An ATPase from Acidianus and a 77-residue minibinder

The surface we'll be looking at belongs to an ATPase from Acidianus. It is made mostly of helices, with a short loop between two of them. Greasy side chains form its middle, and lysines and arginines stand around them, so a binder has to satisfy both oil and positive charge. The binder is a small protein whose second and third helices do most of the covering, with help from one residue on the first. Everything here is computed: a structure prediction model supplied the poses and the judgments of better or worse, and nothing was tested in the lab.

The target sequence: MTKVIKRDDSEEDLIYEKIVVSVLKTGASVEIARKIAFIVIGKIYSDGKDKISARELTSLILQQLKKENEEWYRRWIAFDKIAKKRETEKEIQ
The starting binder: MTRREKIVELVFDKYKRTFGNPYQPEFLYEFIDKAYDKYALNIEEVDDLDDATEVLFPRVVYELYKNEKELEKYKVQ

A model of the two together, with the target as the first chain:
């Protein structure tokens, strides 16, 4: 099972439903959220990784989200900055 | 209390914890309730109450921030 390594070094399971929810937060349709979640998990499993950082997971999700809709991508970036004081766009570059 | 009312209340409480009380309470509640309507399909696809709250909360935050100039009249003195 692949684990997600959080910023505080805690570990969580890589969970499809959590990725879907993350994309839904931007206003994306459920169909797009499911598509992105499948693509991202497929890439991670294909690489055979036992662990993935939360930053790298976010980068994979946002790469797909930007291709689908620039506005949804911008909403994710803006929310992180406004609510979390996080410069996510810099972190995933 | 309905599931919708629980989610709206949780978003209201989370906003207050995150940003304090910048808006009149009755305005903020109504704003969140209206936002629920706009995103109901996404919210209702999620069974877990906390996850559903997380679908709505970022949308409320973004919309209030984006429209802050127009919403100044609803801020608490």
């Amino acid at each position: 099972m692949t684990k997600v390594i959080k910023r505080d070094d805690s570990e969580e399971d890589l969970i499809y439903e959590k990725i879907v929810v993350s994309v839904l937060k931007t206003g994306a349709s459920v169909e797009i959220a499911r598509k992105i979640a499948f693509i991202v998990i497929g890439k991670i499993y294909s690489d055979g990784k036992d662990k993935i950082s939360a930053r790298e997971l976010t980068s994979l999700i946002l790469q797909q989200l930007k291709k689908e809709n620039e506005e949804w991508y911008r909403r994710w970036i803006a929310f992180d900055k406004i609510a979390k004081k996080r410069e996510t766009e810099k972190e995933i570059q | 209390m309905t599931r919708r009312e629980k989610i709206v209340e949780l978003v209201f409480d989370k906003y207050k914890r995150t940003f304090g009380n910048p808006y009149q309470p009755e305005f903020l509640y109504e704003f969140i309730d209206k936002a629920y309507d706009k995103y109901a399909l996404n919210i209702e696809e999620v069974d877990d109450l906390d996850d559903a709250t997380e679908v709505l909360f970022p949308r409320v935050v973004y919309e209030l921030y984006k429209n802050e100039k127009e919403l100044e009249k609803y801020k608490v003195q």

On the target, Leu24, Lys25, Thr26, Gly27, Ala28 and Val30 run through the loop region, Val21 and Lys18 lie just before it, and Arg34 just after. Further along are Glu71, Arg75, Ala78, Phe79, Ile82 and Ala83. In the starting pose, the binder's Phe19, Phe57, Val61 and Tyr65 covered the Phe79 and Ile82 end. Its Asn42, Glu45, Val46 and Val55 covered the loop end. Asp51 paired with Lys18, Glu54 with Lys25, and Tyr62 hydrogen-bonded to Glu71.

The first variant carried P58A and E68K, both on the binder's third helix, and is predicted to strengthen binding by a large margin. Pro58 had rested against the target's Lys25 and Phe79, and Ala58 still did. Residue 68 touched nothing steadily before or after, and Glu54 lost its salt bridge with Lys25. The contacts don't account for the gain; one inference is that alanine suits a helix better than proline. Both substitutions stayed, and this became the running best.

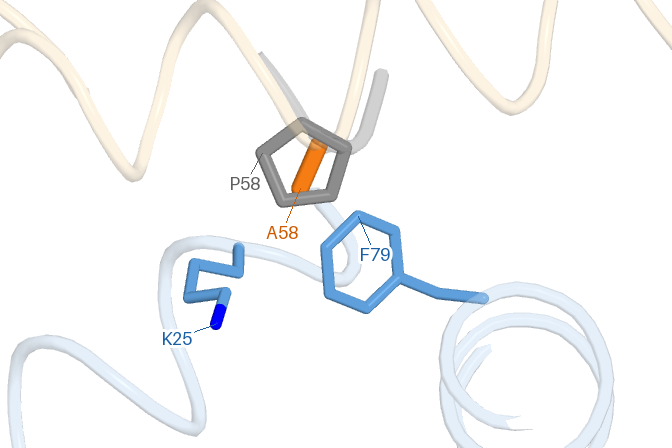
Close-up of P58A, with the old side chain gray, the new one orange, and the target's Lys25 and Phe79 blue. Here and below, any dashes link polar atoms that lie close in one sampled model; a bond that most other predictions lack is treated as absent in the text.

Next came E54M with R59A, also on helix three. This pair is predicted to weaken binding badly, with no pose the model could trust. In the running best, Glu54 only grazed Lys25, while Arg59 hydrogen-bonded to the backbone of Lys25 and lay against Thr26, Gly27 and Arg75. Alanine is probably too short to replace that reach, though the pair can't be separated. The running best stood.

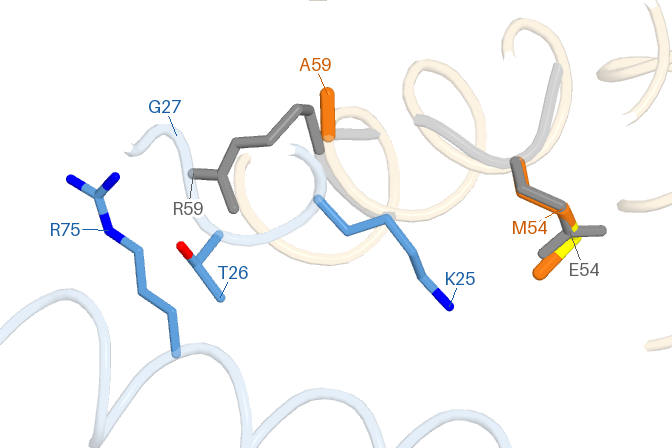
Close-up of R59A and E54M, laid onto the earlier design's pose, with the target's Lys25, Thr26, Gly27 and Arg75.

V55I and R59H were then tried together, and binding is predicted to weaken greatly. Ile55 kept Val55's contact with Leu24 and added Val30, but His59 lost the hydrogen bond to Lys25's backbone and met Val21 instead. The whole binder had settled into a different pose, so these local changes can't be read as a simple swap. The running best was unchanged.

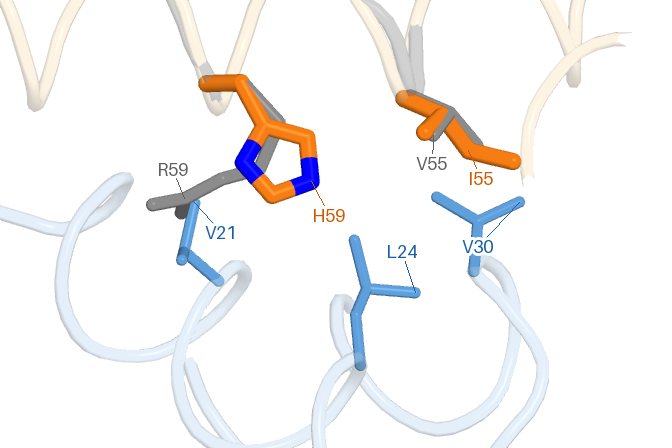
Close-up of R59H and V55I, with the old binder laid onto the new pose and the target's Val21, Leu24 and Val30 drawn.

The variant with L41P on helix two and E63D on helix three is predicted to strengthen binding, by a clear but more modest step. Neither original residue had a steady contact with the target. Pro41 merely brushed Val30, and Asp63 reached nothing. Nearby, Glu45 gained contact with Leu24, while Arg59 no longer rested on Arg75. These small shifts don't explain the result. Both substitutions were kept in a new running best.

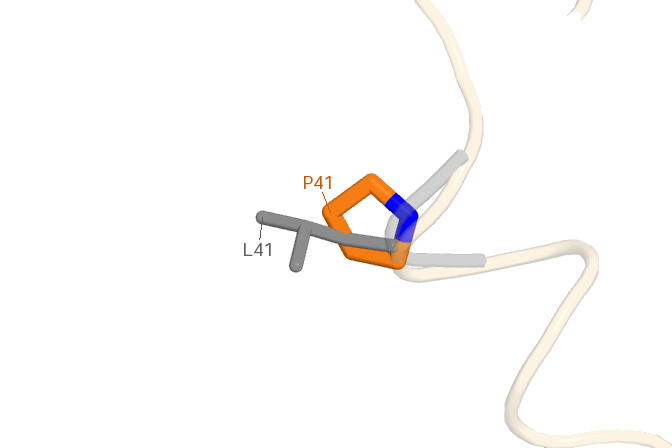
Close-up of L41P, where no target residue is close enough to be drawn.

V55Y and A58Q followed, and the prediction is much weaker binding, again without a reliable pose. Val55 had nestled against Leu24 and Lys25, and Ala58 against Lys25 and Phe79. Both replacements are larger, so crowding at a close-fitting surface is a fair guess, but which one mattered more is unknown. Neither was carried forward.

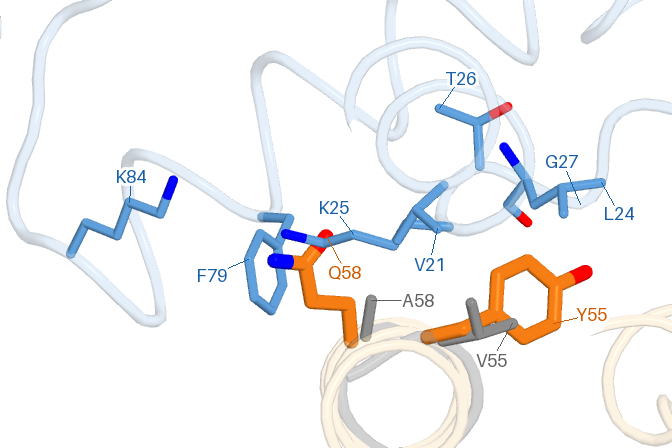
Close-up of A58Q and V55Y, laid onto the earlier design's pose, with the target's Val21, Leu24, Lys25, Thr26, Gly27, Phe79 and Lys84.

With E45D on helix two and Y65V on helix three, binding is predicted to weaken severely. Glu45 had touched Leu24 and Val30 and formed a salt bridge with Arg34; Asp45 kept only Val30. Aspartate has the same charge but a shorter side chain, which probably cost it Arg34. Val65 barely reached Ile82, where Tyr65 had packed, and Asn42 lost its hydrogen bonds to the backbones of Leu24 and Ala28. The running best held.

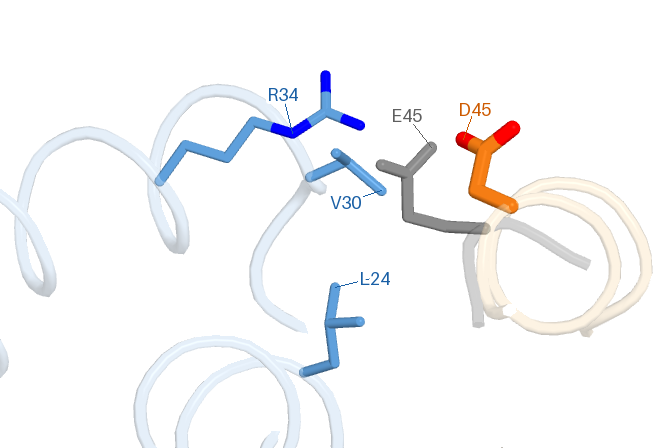
Close-up of E45D, with the target's Leu24, Val30 and Arg34.

N42V, on helix two, was paired with R59Q, and the variant is predicted to weaken binding, though less drastically than the one before. Val42 still touched Leu24, but valine's side chain can't hydrogen-bond, so both backbone bonds went. Gln59 did rather well locally, bonding to the backbones of Leu24 and Lys25 and to Arg75. Meanwhile Glu45 lost Leu24 and Arg34, and Val46 lost Val21. The running best remained.

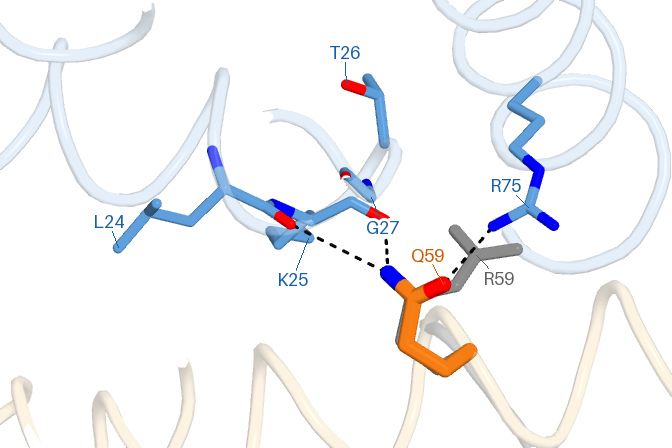
Close-up of R59Q, with the target's Leu24, Lys25, Thr26, Gly27 and Arg75.

A different replacement at the same asparagine, N42R, came with V46I in the neighboring loop. Binding is predicted to weaken by a wide margin. Arg42 formed a salt bridge with the target's Glu17, but the hydrogen bonds to Leu24 and Ala28 disappeared, and Ile46 had no steady contact where Val46 had met Val21. The pose had moved as well, so one new salt bridge apparently didn't make up for the old arrangement. Neither substitution was kept.

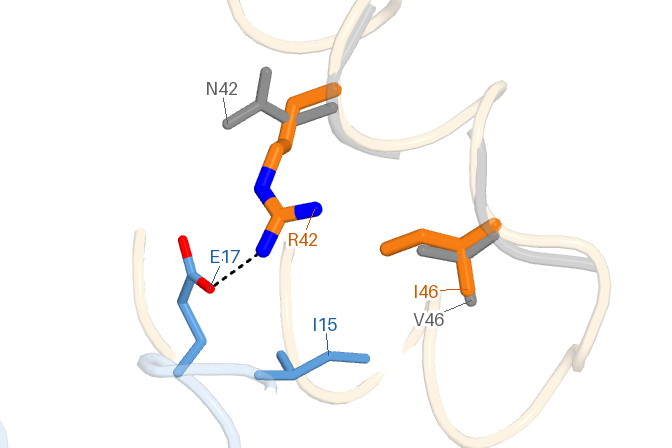
Close-up of N42R and V46I, with the old binder laid onto the new pose and the target's Ile15 and Glu17 drawn.

A58K and Y62E, one turn apart on helix three, are together predicted to weaken binding strongly, and no dependable pose emerged. Ala58 had fitted against Lys25 and Phe79; Tyr62 had bonded to Glu71 and covered Arg75 and Ala78. Like charges may be the trouble, with Lys58 placed near Lys25 and Glu62 near Glu71. The running best stayed.

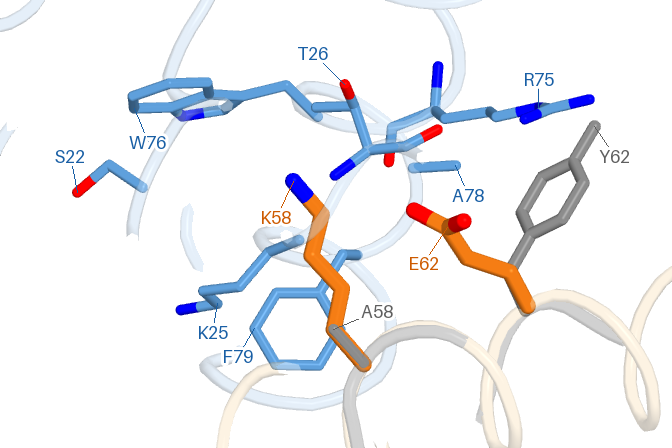
Close-up of Y62E and A58K, laid onto the earlier design's pose, with the target's Ser22, Lys25, Thr26, Arg75, Trp76, Ala78 and Phe79.

Two phenylalanines changed in the variant with F19L on helix one and F57I on helix three, and it is predicted to weaken binding heavily. Phe19 had covered Ile82 and Ala83, and Phe57 had covered Phe79. Leu19 and Ile57 held no steady contact with the target, perhaps because they are smaller and lack the flat aromatic ring. Glu45 also let go of Leu24. The running best was retained.

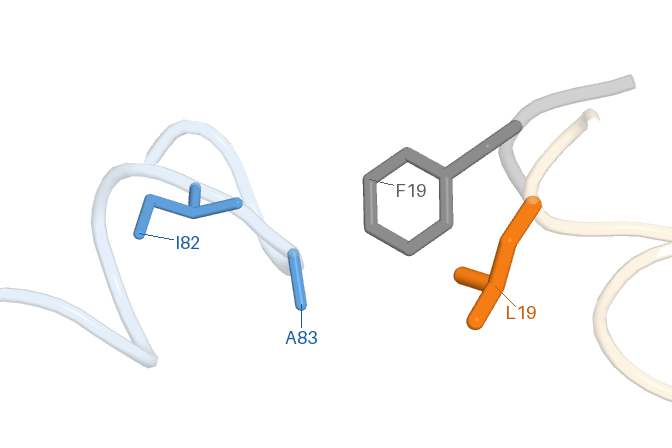
Close-up of F19L, with the target's Ile82 and Ala83.

Phe19 was changed again, this time F19M alongside E45G, and much weaker binding is predicted. Met19 still covered Ile82 and Ala83. Gly45, having no side chain, gave up Leu24, Val30 and the salt bridge with Arg34, and Asn42 lost its packing on Leu24. The contacts point toward residue 45, though the pair leaves that unproven. The running best was untouched.

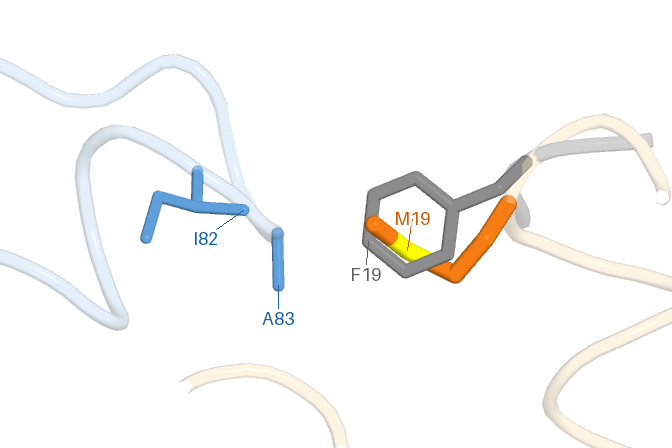
Close-up of F19M, with the target's Ile82 and Ala83.

V46I returned, now with V55A, and the combination is predicted to weaken binding by a large amount. Ile46 moved from Val21 to Leu24, while Ala55 just grazed Leu24 and Lys25, probably because it is too small to fill valine's place. Asn42 and Glu45 both lost contact with Leu24, although Arg59 gained a hydrogen bond to that residue's backbone. Neither substitution went forward.

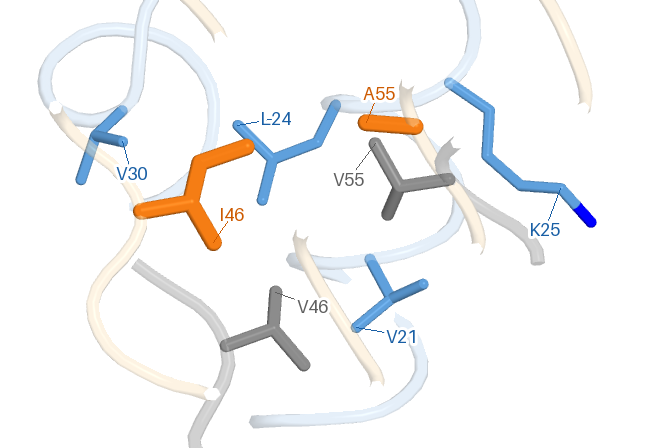
Close-up of V55A and V46I, with the target's Val21, Leu24, Lys25 and Val30.

In the variant with E45Y and E54R, two acids were replaced, and binding is predicted to suffer greatly, with no pose to rely on. Tyr45 can't supply the negative charge that Glu45 offered Arg34, and that is a likely part of the problem. Glu54 had only skimmed Lys25, so its share is harder to judge. The running best kept its place.

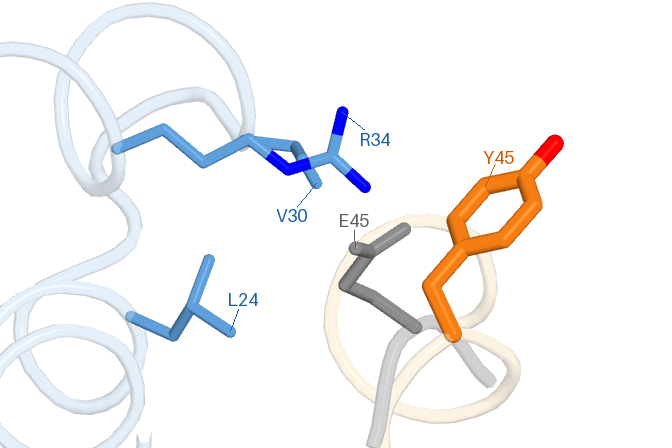
Close-up of E45Y, laid onto the earlier design's pose, with the target's Leu24, Val30 and Arg34.

A58R and R59H, side by side on helix three, are predicted to weaken binding sharply, once more without a trustworthy pose. Arg58 would bring a long, positive side chain to the spot where small Ala58 met Lys25 and Phe79, and repulsion from Lys25 is one possible cause. His59 also replaced the arginine that bonded to Lys25's backbone. The running best was not displaced.

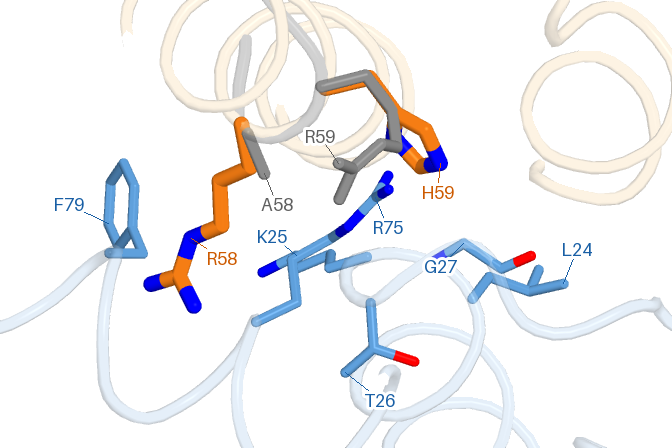
Close-up of R59H and A58R, with the target's Leu24, Lys25, Thr26, Gly27, Arg75 and Phe79.

For F12A on helix one with R59L, predicted binding is essentially unchanged. Residue 12 had no steady target contact either way. Leu59 lost the hydrogen bond to Lys25's backbone but packed on Lys25, and its own backbone bonded to Arg75. Asp63 gained a salt bridge with Arg75. Removing a positive charge near Arg75 may have offset what was lost. With no gain to show, the variant was not adopted.

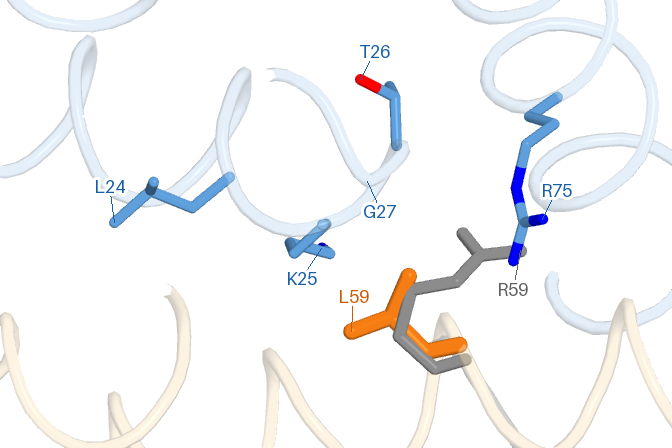
Close-up of R59L, with the target's Leu24, Lys25, Thr26, Gly27 and Arg75.

V46A and A58Y were combined next, and the variant is predicted to weaken binding profoundly, with the pose left uncertain. Val46 had packed on Val21, and alanine offers less to pack with. Tyr58 is far bulkier than the alanine that sat against Lys25 and Phe79, so crowding is again a reasonable suspicion. The running best stood.

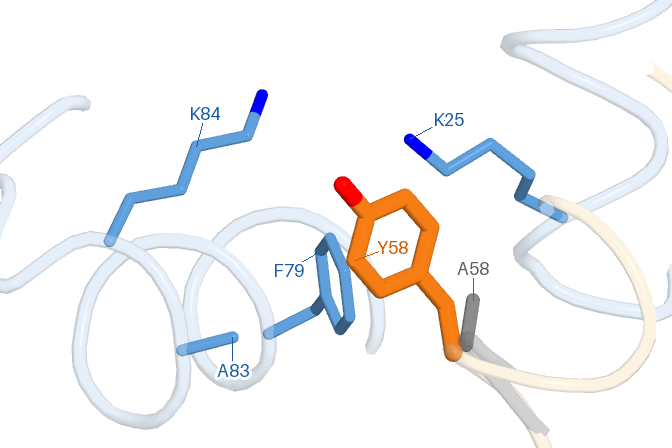
Close-up of A58Y, laid onto the earlier design's pose, with the target's Lys25, Phe79, Ala83 and Lys84.

That leaves the design with P58A, E68K, L41P and E63D as the overall best, predicted to bind far more strongly than the start, with a confident modelled interface.

The best design: MTRREKIVELVFDKYKRTFGNPYQPEFLYEFIDKAYDKYAPNIEEVDDLDDATEVLFARVVYDLYKNKKELEKYKVQ

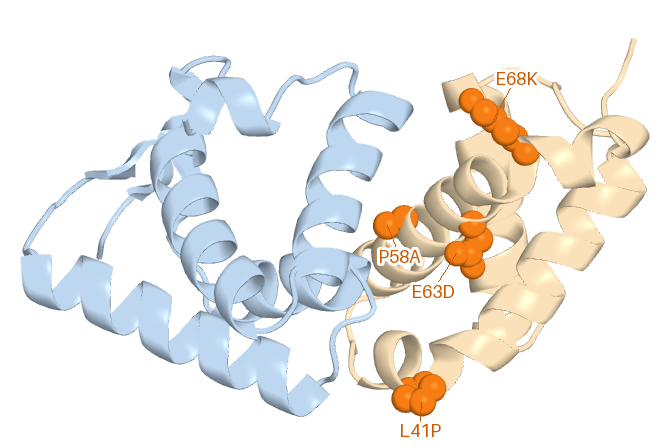
The whole final complex, with the target pale blue, the binder pale orange, and the side chains that differ from the start shown as orange spheres.

So what does this target want from a binder? At the Phe79 and Ile82 end, the predictions favor aromatic side chains at 19, 57 and 65, though each was changed only alongside something else, and methionine at 19 kept its contacts. Tyr62 adds a hydrogen bond to Glu71. At the loop end, they favor asparagine at 42, which bonds to the target's backbone, and glutamate at 45, long enough and negative enough for Arg34. Asp51, never varied, offers Lys18 a matching charge. Valine looks well sized at 46 and 55; the larger and smaller replacements tried there all came in losing pairs.

Position 58 favors something small: glutamine, lysine, arginine and tyrosine all appeared in variants predicted to be much weaker. Position 59 is more forgiving, since leucine held level, while alanine and histidine came only in losing pairs. Avoid adding positive charge beside Lys25, shortening the acid that faces Arg34, or trimming the aromatics. And remember that the two predicted gains came from pairs whose contacts explain little, so which substitution helped in each remains open.